# Side-chain choices in a minibinder against a hemerythrin-like protein

The target is the hemerythrin-like metal-binding domain protein of Rubidibacter lacunae.

Target sequence: MLDSYLLTNTREPNGMSIAPWSDEYCTDHHVIDTQHQTLFELVNRIHDAIIAGESHCSAVRAMLADFEVLAQEHFELEEELMRTYQYPNYEVHFGMHRRLCRKVRSALEKYDRDTDAFSHDVPQVLADWMIHHIRGEDRQTIAFLQSRIKAPATTLKA

Starting binder sequence: QDFEEYLDRMQEEFEELLEELYRLLEANGGDDLEERYELYRELRRIAYRFFDRFERVMYEDGGFDDDEKEMLRQMYNYFWEAFFEFFLALL

Predicted starting complex, target first:
């Protein structure tokens, strides 16, 4: 309970976490927003473990593998929604997802070959990717999709 | 057009950003992990100032219509992809 509270309600000043969640990243889609928050949390925990000197332990590898699974599930949801509602920029958005997946997989493969090769930069790269992907794609994509799902008759005046 | 002038200015500013990032990388190309982490944080801070300004125009009142804002979003993603590819090449 306390750990869950800290993970969902922590509003730390900048400089306390590498990927601090902010309400500006909300998209008005409950599942998407929850998935984003969970991914931010995982990146922060990976970073904290690396900074604490735990980069050689299987826990960091397990957290990055969890991130890969959750990111794929999150991307599949977004991609399904985009296809269902014929989002015009699907191919660009899909391409961005594939590039991130390739990077995460490469990091896992590098770890499996040599644990000393786990870069301290990985969590920062992931954090930066998520922030800018949300800003540049997810907020507009989800707003478009929500308008197609929820369009009330009174909104269409002509 | 104010919109086309804005796009041209953003393109120029992004090119200047990339040049600054390359200069910082060349000046700090050591193998020390702590120095690399510090360099990455500095590079990201510089880039965030650019992207934060761009995002504000994308989502706030700037006089641009919905089609123009969609083009700004595509430009934002184009700039970010170039920046992200730059960092991948350096890792």
């Amino acid at each position: 309970m306390l750990d869950s509270y800290l993970l969902t309600n922590t509003r730390e000043p900048n400089g306390m976490s590498i990927a601090p969640w902010s309400d500006e990243y909300c998209t008005d889609h409950h599942v998407i927003d929850t998935q984003h928050q969970t991914l931010f949390e995982l990146v922060n925990r990976i970073h904290d473990a690396i900074i604490a000197g735990e980069s050689h332990c299987s826990a960091v590898r397990a957290m990055l593998a969890d991130f890969e699974v959750l990111a794929q599930e999150h991307f599949e949801l977004e991609e399904e929604l985009m296809r269902t509602y014929q989002y015009p920029n699907y191919e660009v958005h899909f391409g961005m997802h594939r590039r991130l997946c390739r990077k995460v997989r490469s990091a896992l493969e590098k770890y499996d070959r040599d644990t000393d090769a786990f870069s301290h930069d990985v969590p920062q790269v992931l954090a930066d990717w998520m922030i800018h992907h949300i800003r540049g794609e997810d907020r507009q994509t989800i707003a478009f999709l929500q308008s197609r799902i929820k369009a009330p008759a009174t909104t269409l005046k002509a | 057009q104010d919109f086309e002038e804005y796009l041209d200015r953003m393109q120029e500013e992004f090119e200047e950003l990339l040049e600054e990032l390359y200069r910082l990388l060349e000046a700090n190309g050591g193998d020390d992990l702590e120095e690399r982490y510090e360099l990455y944080r500095e590079l990201r801070r510089i880039a965030y100032r650019f992207f934060d300004r761009f995002e504000r125009v994308m989502y706030e009142d700037g006089g641009f219509d919905d089609d123009e804002k969609e083009m700004l979003r595509q430009m934002y993603n184009y700039f970010w992809e170039a920046f992200f590819e730059f960092f991948l090449a350096l890792l």

All structures and binding outcomes here are computed, not measured.

## Mutant 1

The substitution is F to W at position 84, in binder helix 3, where phenylalanine rests against target V125 and W129. Predicted affinity decreases, and the parent sequence stays. Tryptophan also reaches target L100, but binder Y40 and F51 lose contacts, suggesting that the larger ring unsettles neighboring packing.

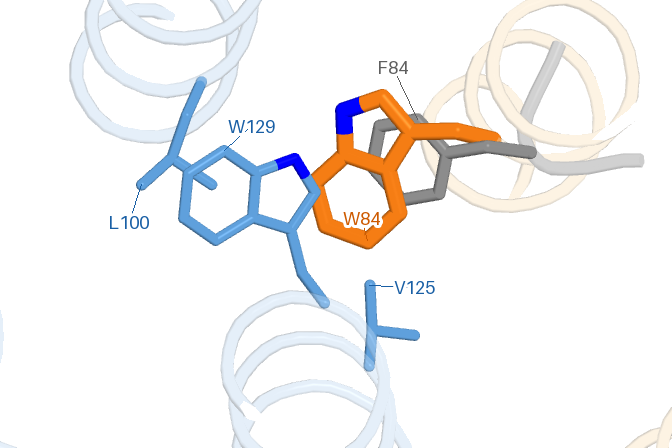
F to W at position 84 beside target L100, V125 and W129, with the old side chain gray, the new one orange and target residues blue. Each close-up shows one of several predicted models, with close polar atoms joined by dashes; a bond that most other predictions lack is treated as absent in the text.

## Mutant 2

This mutant combines R to L at position 44, M to Q at 58 and F to I at 84. Binder R44, in helix 2, forms a salt bridge with target D128, M58 grazes target R135 and G136, and F84 meets target V125 and W129.

Predicted affinity decreases sharply, and the mutant is dropped. No reliable binding pose emerges. Losing the charge pair or the aromatic ring could be responsible.

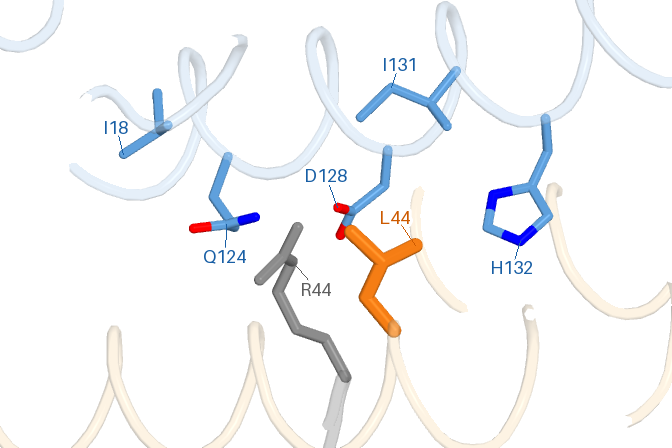
R to L at position 44, near target Q124, D128 and I131.

## Mutant 3

The substitutions are E to R at position 55, R to H at 73 and L to F at 91. Binder E55 pairs with target R139, R73 pairs with target E137, and the terminal L91 touches target D121 and V125.

The set is predicted to be damaging and is discarded. Its placement is uncertain, but arginine at 55 may be repelled by target R135 and R139.

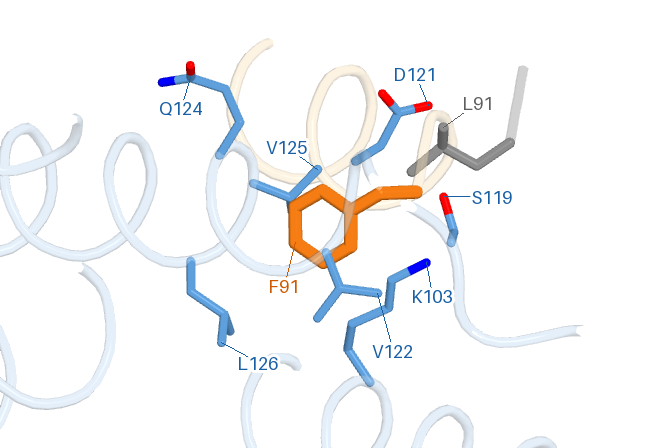
L to F at position 91, overlaid on the parent pose near target D121, V122 and V125.

## Mutant 4

Helix 2 receives R to Q at position 44 and Y to E at 48. Both original residues engage target D128, the arginine by a salt bridge and the tyrosine by a hydrogen bond. The tyrosine also lies against target I131 and H132.

Predicted affinity decreases, so neither is kept. Without a dependable pose, the explanation is tentative: the pair removes positive charge and adds negative charge near an aspartate.

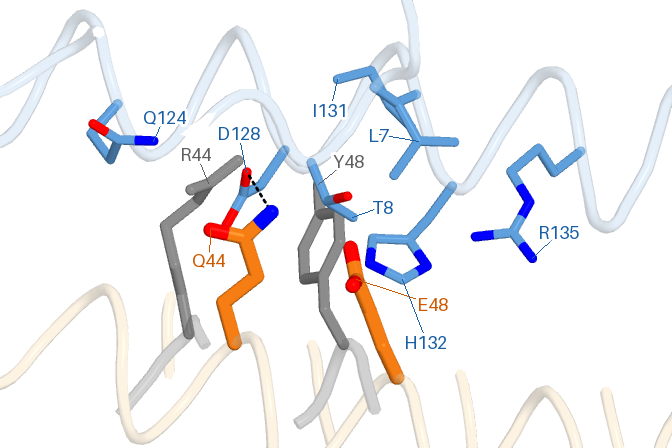
Y to E at position 48 and R to Q at 44, near target Q124, D128, I131 and H132.

## Mutant 5

E to D at position 55 shortens a side chain that pairs with target R139, leans on R135 and sits near the like-charged E24. The substitution is predicted to be tolerated, with about the same affinity, and the parent sequence stays. Aspartate pairs with target R135 while binder D52 loses that partner, so the salt bridges seem merely reshuffled.

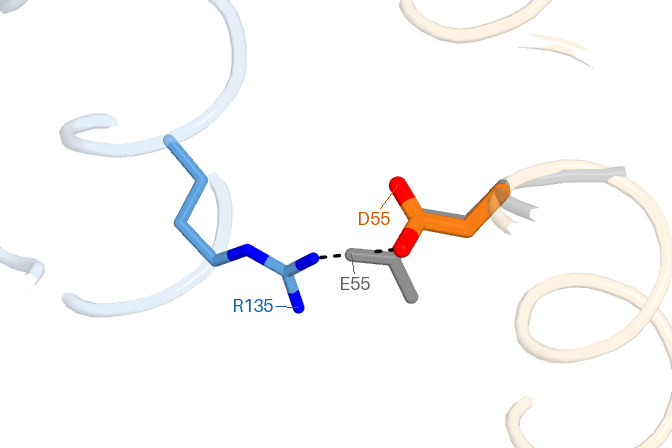
E to D at position 55 beside target R135, with the parent overlaid on the new pose.

## Mutant 6

Next come R to H at position 41, D to W at 52 and W to K at 80. Binder R41 has no lasting contact, D52 pairs with target R135, and W80 lies against target D128, W129 and H132.

The combination is predicted to be severely damaging and is rejected. It cannot be placed with confidence. Charged lysine probably suits the aromatic patch poorly, although the loss of D52 may also count.

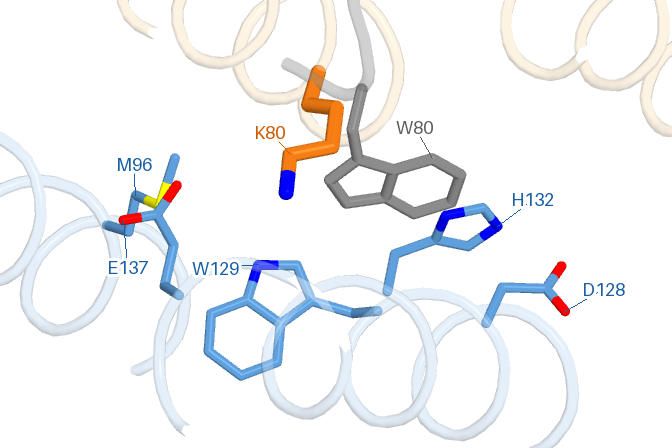
W to K at position 80, near target D128, W129 and H132.

## Mutant 7

Here F to L at position 51 accompanies F to R at 84. The first ring contacts target H132, and the second target V125 and W129.

A steep decrease in predicted affinity leaves the parent sequence in place. The binding geometry is unresolved, but placing a charge against nonpolar residues would plausibly be costly, as might losing the ring at 51.

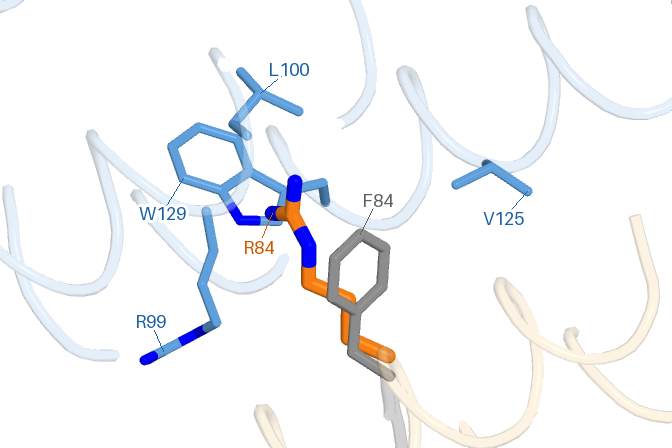
F to R at position 84, overlaid on the parent pose near target R99, L100, V125 and W129.

## Mutant 8

The substitution is Y to W at position 48, where tyrosine hydrogen-bonds to target D128 and touches I131 and H132. Predicted affinity increases, and this mutant becomes the parent sequence.

Tryptophan keeps the hydrogen bond and lies against target I131 and R135, while binder Y40 trades its contacts with target Q124 and D128 for D121. The indole likely helps by offering a broader surface while remaining a hydrogen-bond donor.

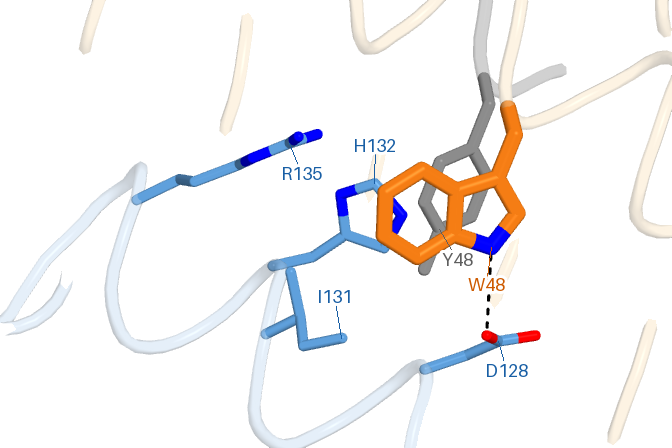
Y to W at position 48, among target D128, I131, H132 and R135.

## Mutant 9

R to E at position 44 reverses the charge paired with target D128, and F to V at 87 shrinks a residue with no stable target contact. Predicted affinity decreases greatly, and both are discarded.

Binder E44 sits against target D128, while V87 stays out of contact. Repulsion between the acids is the likeliest cause, though it is not tested alone.

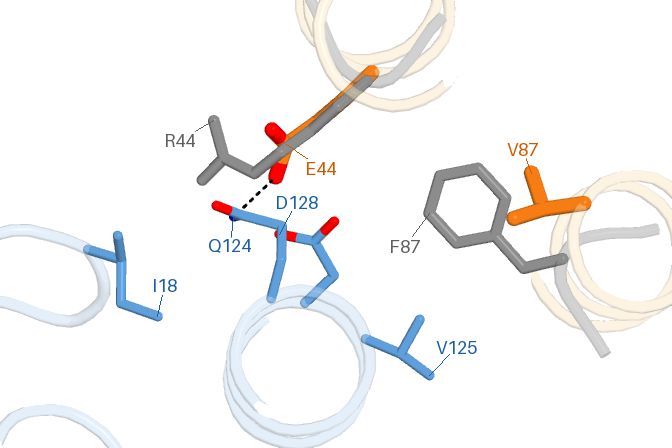
R to E at position 44 and F to V at 87, near target Q124, V125 and D128.

## Mutant 10

This mutant carries Y to R at position 59, R to Y at 73 and Y to H at 76. Binder Y59 hydrogen-bonds to the backbone of target R135 and touches R139 and Q140. Binder R73 pairs with target E137, and Y76 covers target H132, R135 and G136.

Together they are predicted to be damaging, and none is retained. Binder R59 approaches the like-charged target R135, Y73 touches only target Q140, and H76 hardly reaches the surface. The lost salt bridge and thinner packing may both contribute.

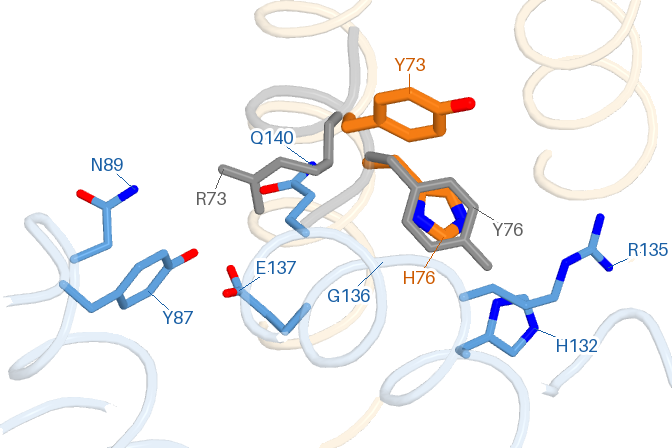
R to Y at position 73 and Y to H at 76, near target H132, G136, E137 and Q140.

## Mutant 11

Y to R at position 59 now accompanies G to D at 62. The tyrosine meets target R135, R139 and Q140, whereas the glycine, in a binder loop, has no regular partner.

The pair is predicted to be advantageous and enters the parent sequence. Neither new residue holds a consistent target contact, so the contacts do not explain the gain. It does suggest that R59 was not the main problem in mutant 10.

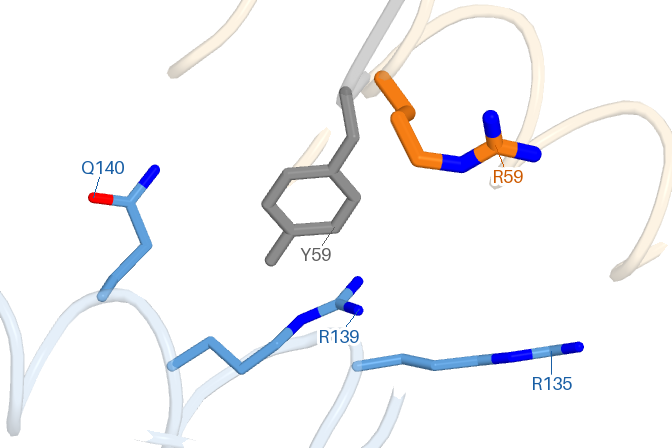
Y to R at position 59, near target R135, R139 and Q140.

## Mutant 12

The substitutions are R to A at position 44 and E to K at 81. Binder R44 pairs with target D128, and E81 with target R99.

Predicted affinity decreases drastically, and the parent sequence stands. No trustworthy pose is found. The likely trouble is that both charge pairs are broken, with lysine introduced where the target is positive.

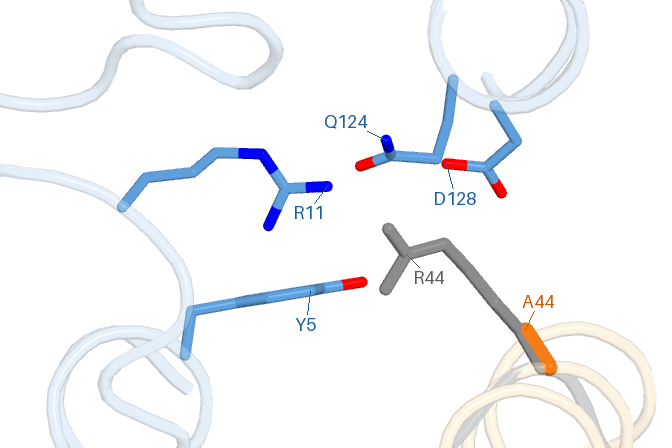
R to A at position 44, overlaid on the parent pose near target Q124 and D128.

## Mutant 13

This mutant has Y to N at position 37, Y to W at 76 and W to F at 80. Binder Y37 touches target S119, Y76 hydrogen-bonds to target H132 and R135, and W80 rests on target D128, W129 and H132.

Predicted affinity increases greatly, making this the parent sequence. The binder shifts, and N37 is out of contact. Both new rings reach target M96 and H132, with W76 extending to target G136 and E137, and F80 to target W129 and H133. Binder R36 gains a salt bridge with target D121. Enlarging one ring while shrinking its neighbor one helical turn away may improve the fit, but no single substitution can be credited.

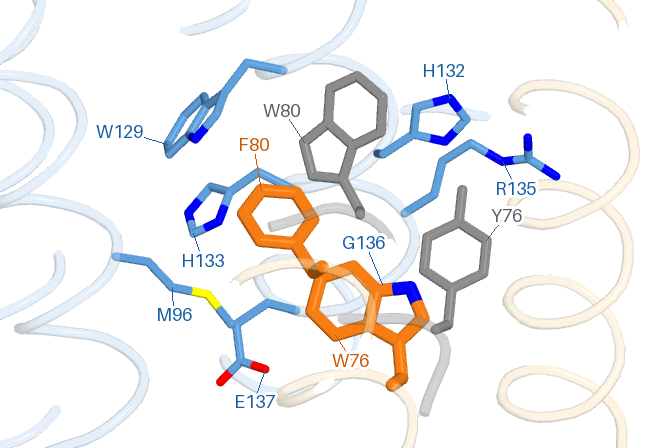
Y to W at position 76 and W to F at 80, around target M96, W129, H132 and H133.

## Mutant 14

F to Y at position 51 is combined with R to Q at 59. Binder F51 contacts target H132, and R59 now lies against target R139 despite their like charges.

These are predicted to be strongly damaging and are not kept. Binder Y51 hydrogen-bonds to target R135, Q59 loses contact, and the pose moves, breaking the salt bridges of binder R36 and D52. The new hydroxyl may favor a poorer arrangement.

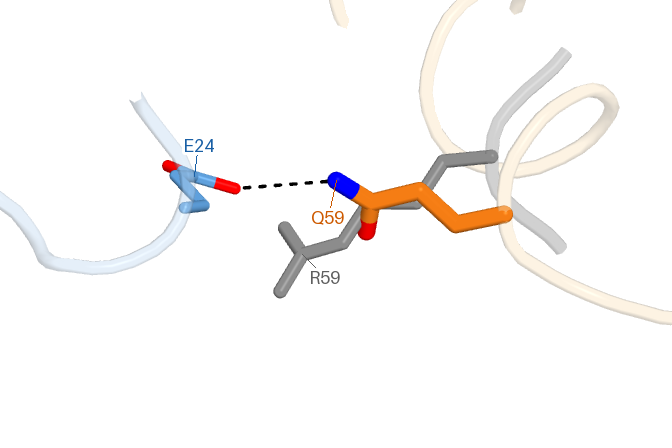
R to Q at position 59 with target E24, the parent overlaid on the new pose.

## Mutant 15

Helix 3 receives R to Y at position 73 and E to D at 85. Binder R73 now touches only target Q140, and E85 brushes target R99 and K103.

Predicted affinity decreases substantially, so the parent sequence remains. Binder Y73 adds contacts with target N89 and E137 and a hydrogen bond to Q140, while D85 stays peripheral. However, binder N77 loses its hydrogen bond to target E137, and R36 its salt bridge. Those losses may outweigh the local gains.

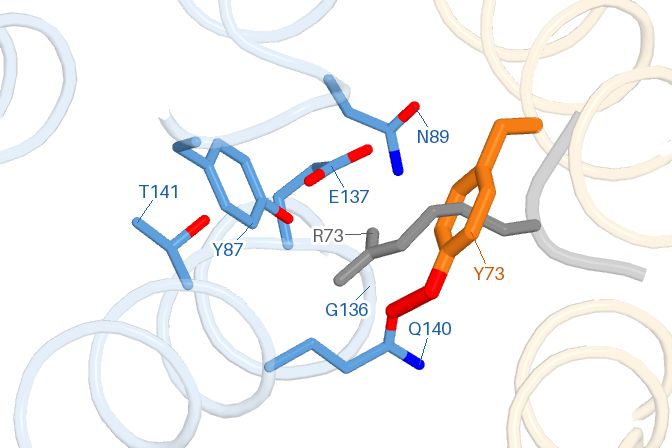
R to Y at position 73, near target N89, E137 and Q140.

## What the predictions favor

The best design is mutant 13, predicted to bind far better than the start. It carries N37, W48, R59, D62, W76 and F80.

Final binder sequence: QDFEEYLDRMQEEFEELLEELYRLLEANGGDDLEERNELYRELRRIAWRFFDRFERVMREDDGFDDDEKEMLRQMWNYFFEAFFEFFLALL

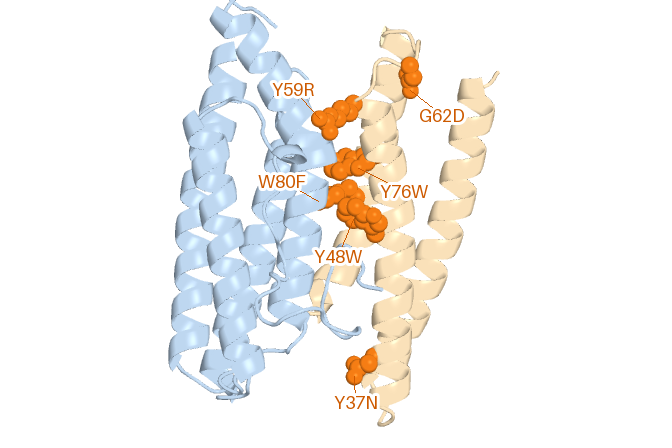
The final complex, with the target pale blue, the binder pale orange and substituted side chains as orange spheres.

The predictions favor well-fitted aromatic rings around target M96, W129, I131 and H132: tryptophan at binder positions 48 and 76, and phenylalanine at 51, 80 and 84. Binder leucines 88 and 91 extend the nonpolar contact toward target L100 and V125.

Around these, they favor complementary charges: binder R36 opposite target D121, R44 opposite D128, acids at 52 and 55 opposite R135, and E81 opposite R99. Every mutant lacking R44 or R73 has lower predicted affinity, although each carries other substitutions too.

They disfavor tryptophan at 84 and, on the evidence of combined substitutions, positive charge at 80 or 84 and acids facing target D128. An added contact is also unlikely to help when it disturbs others across the interface.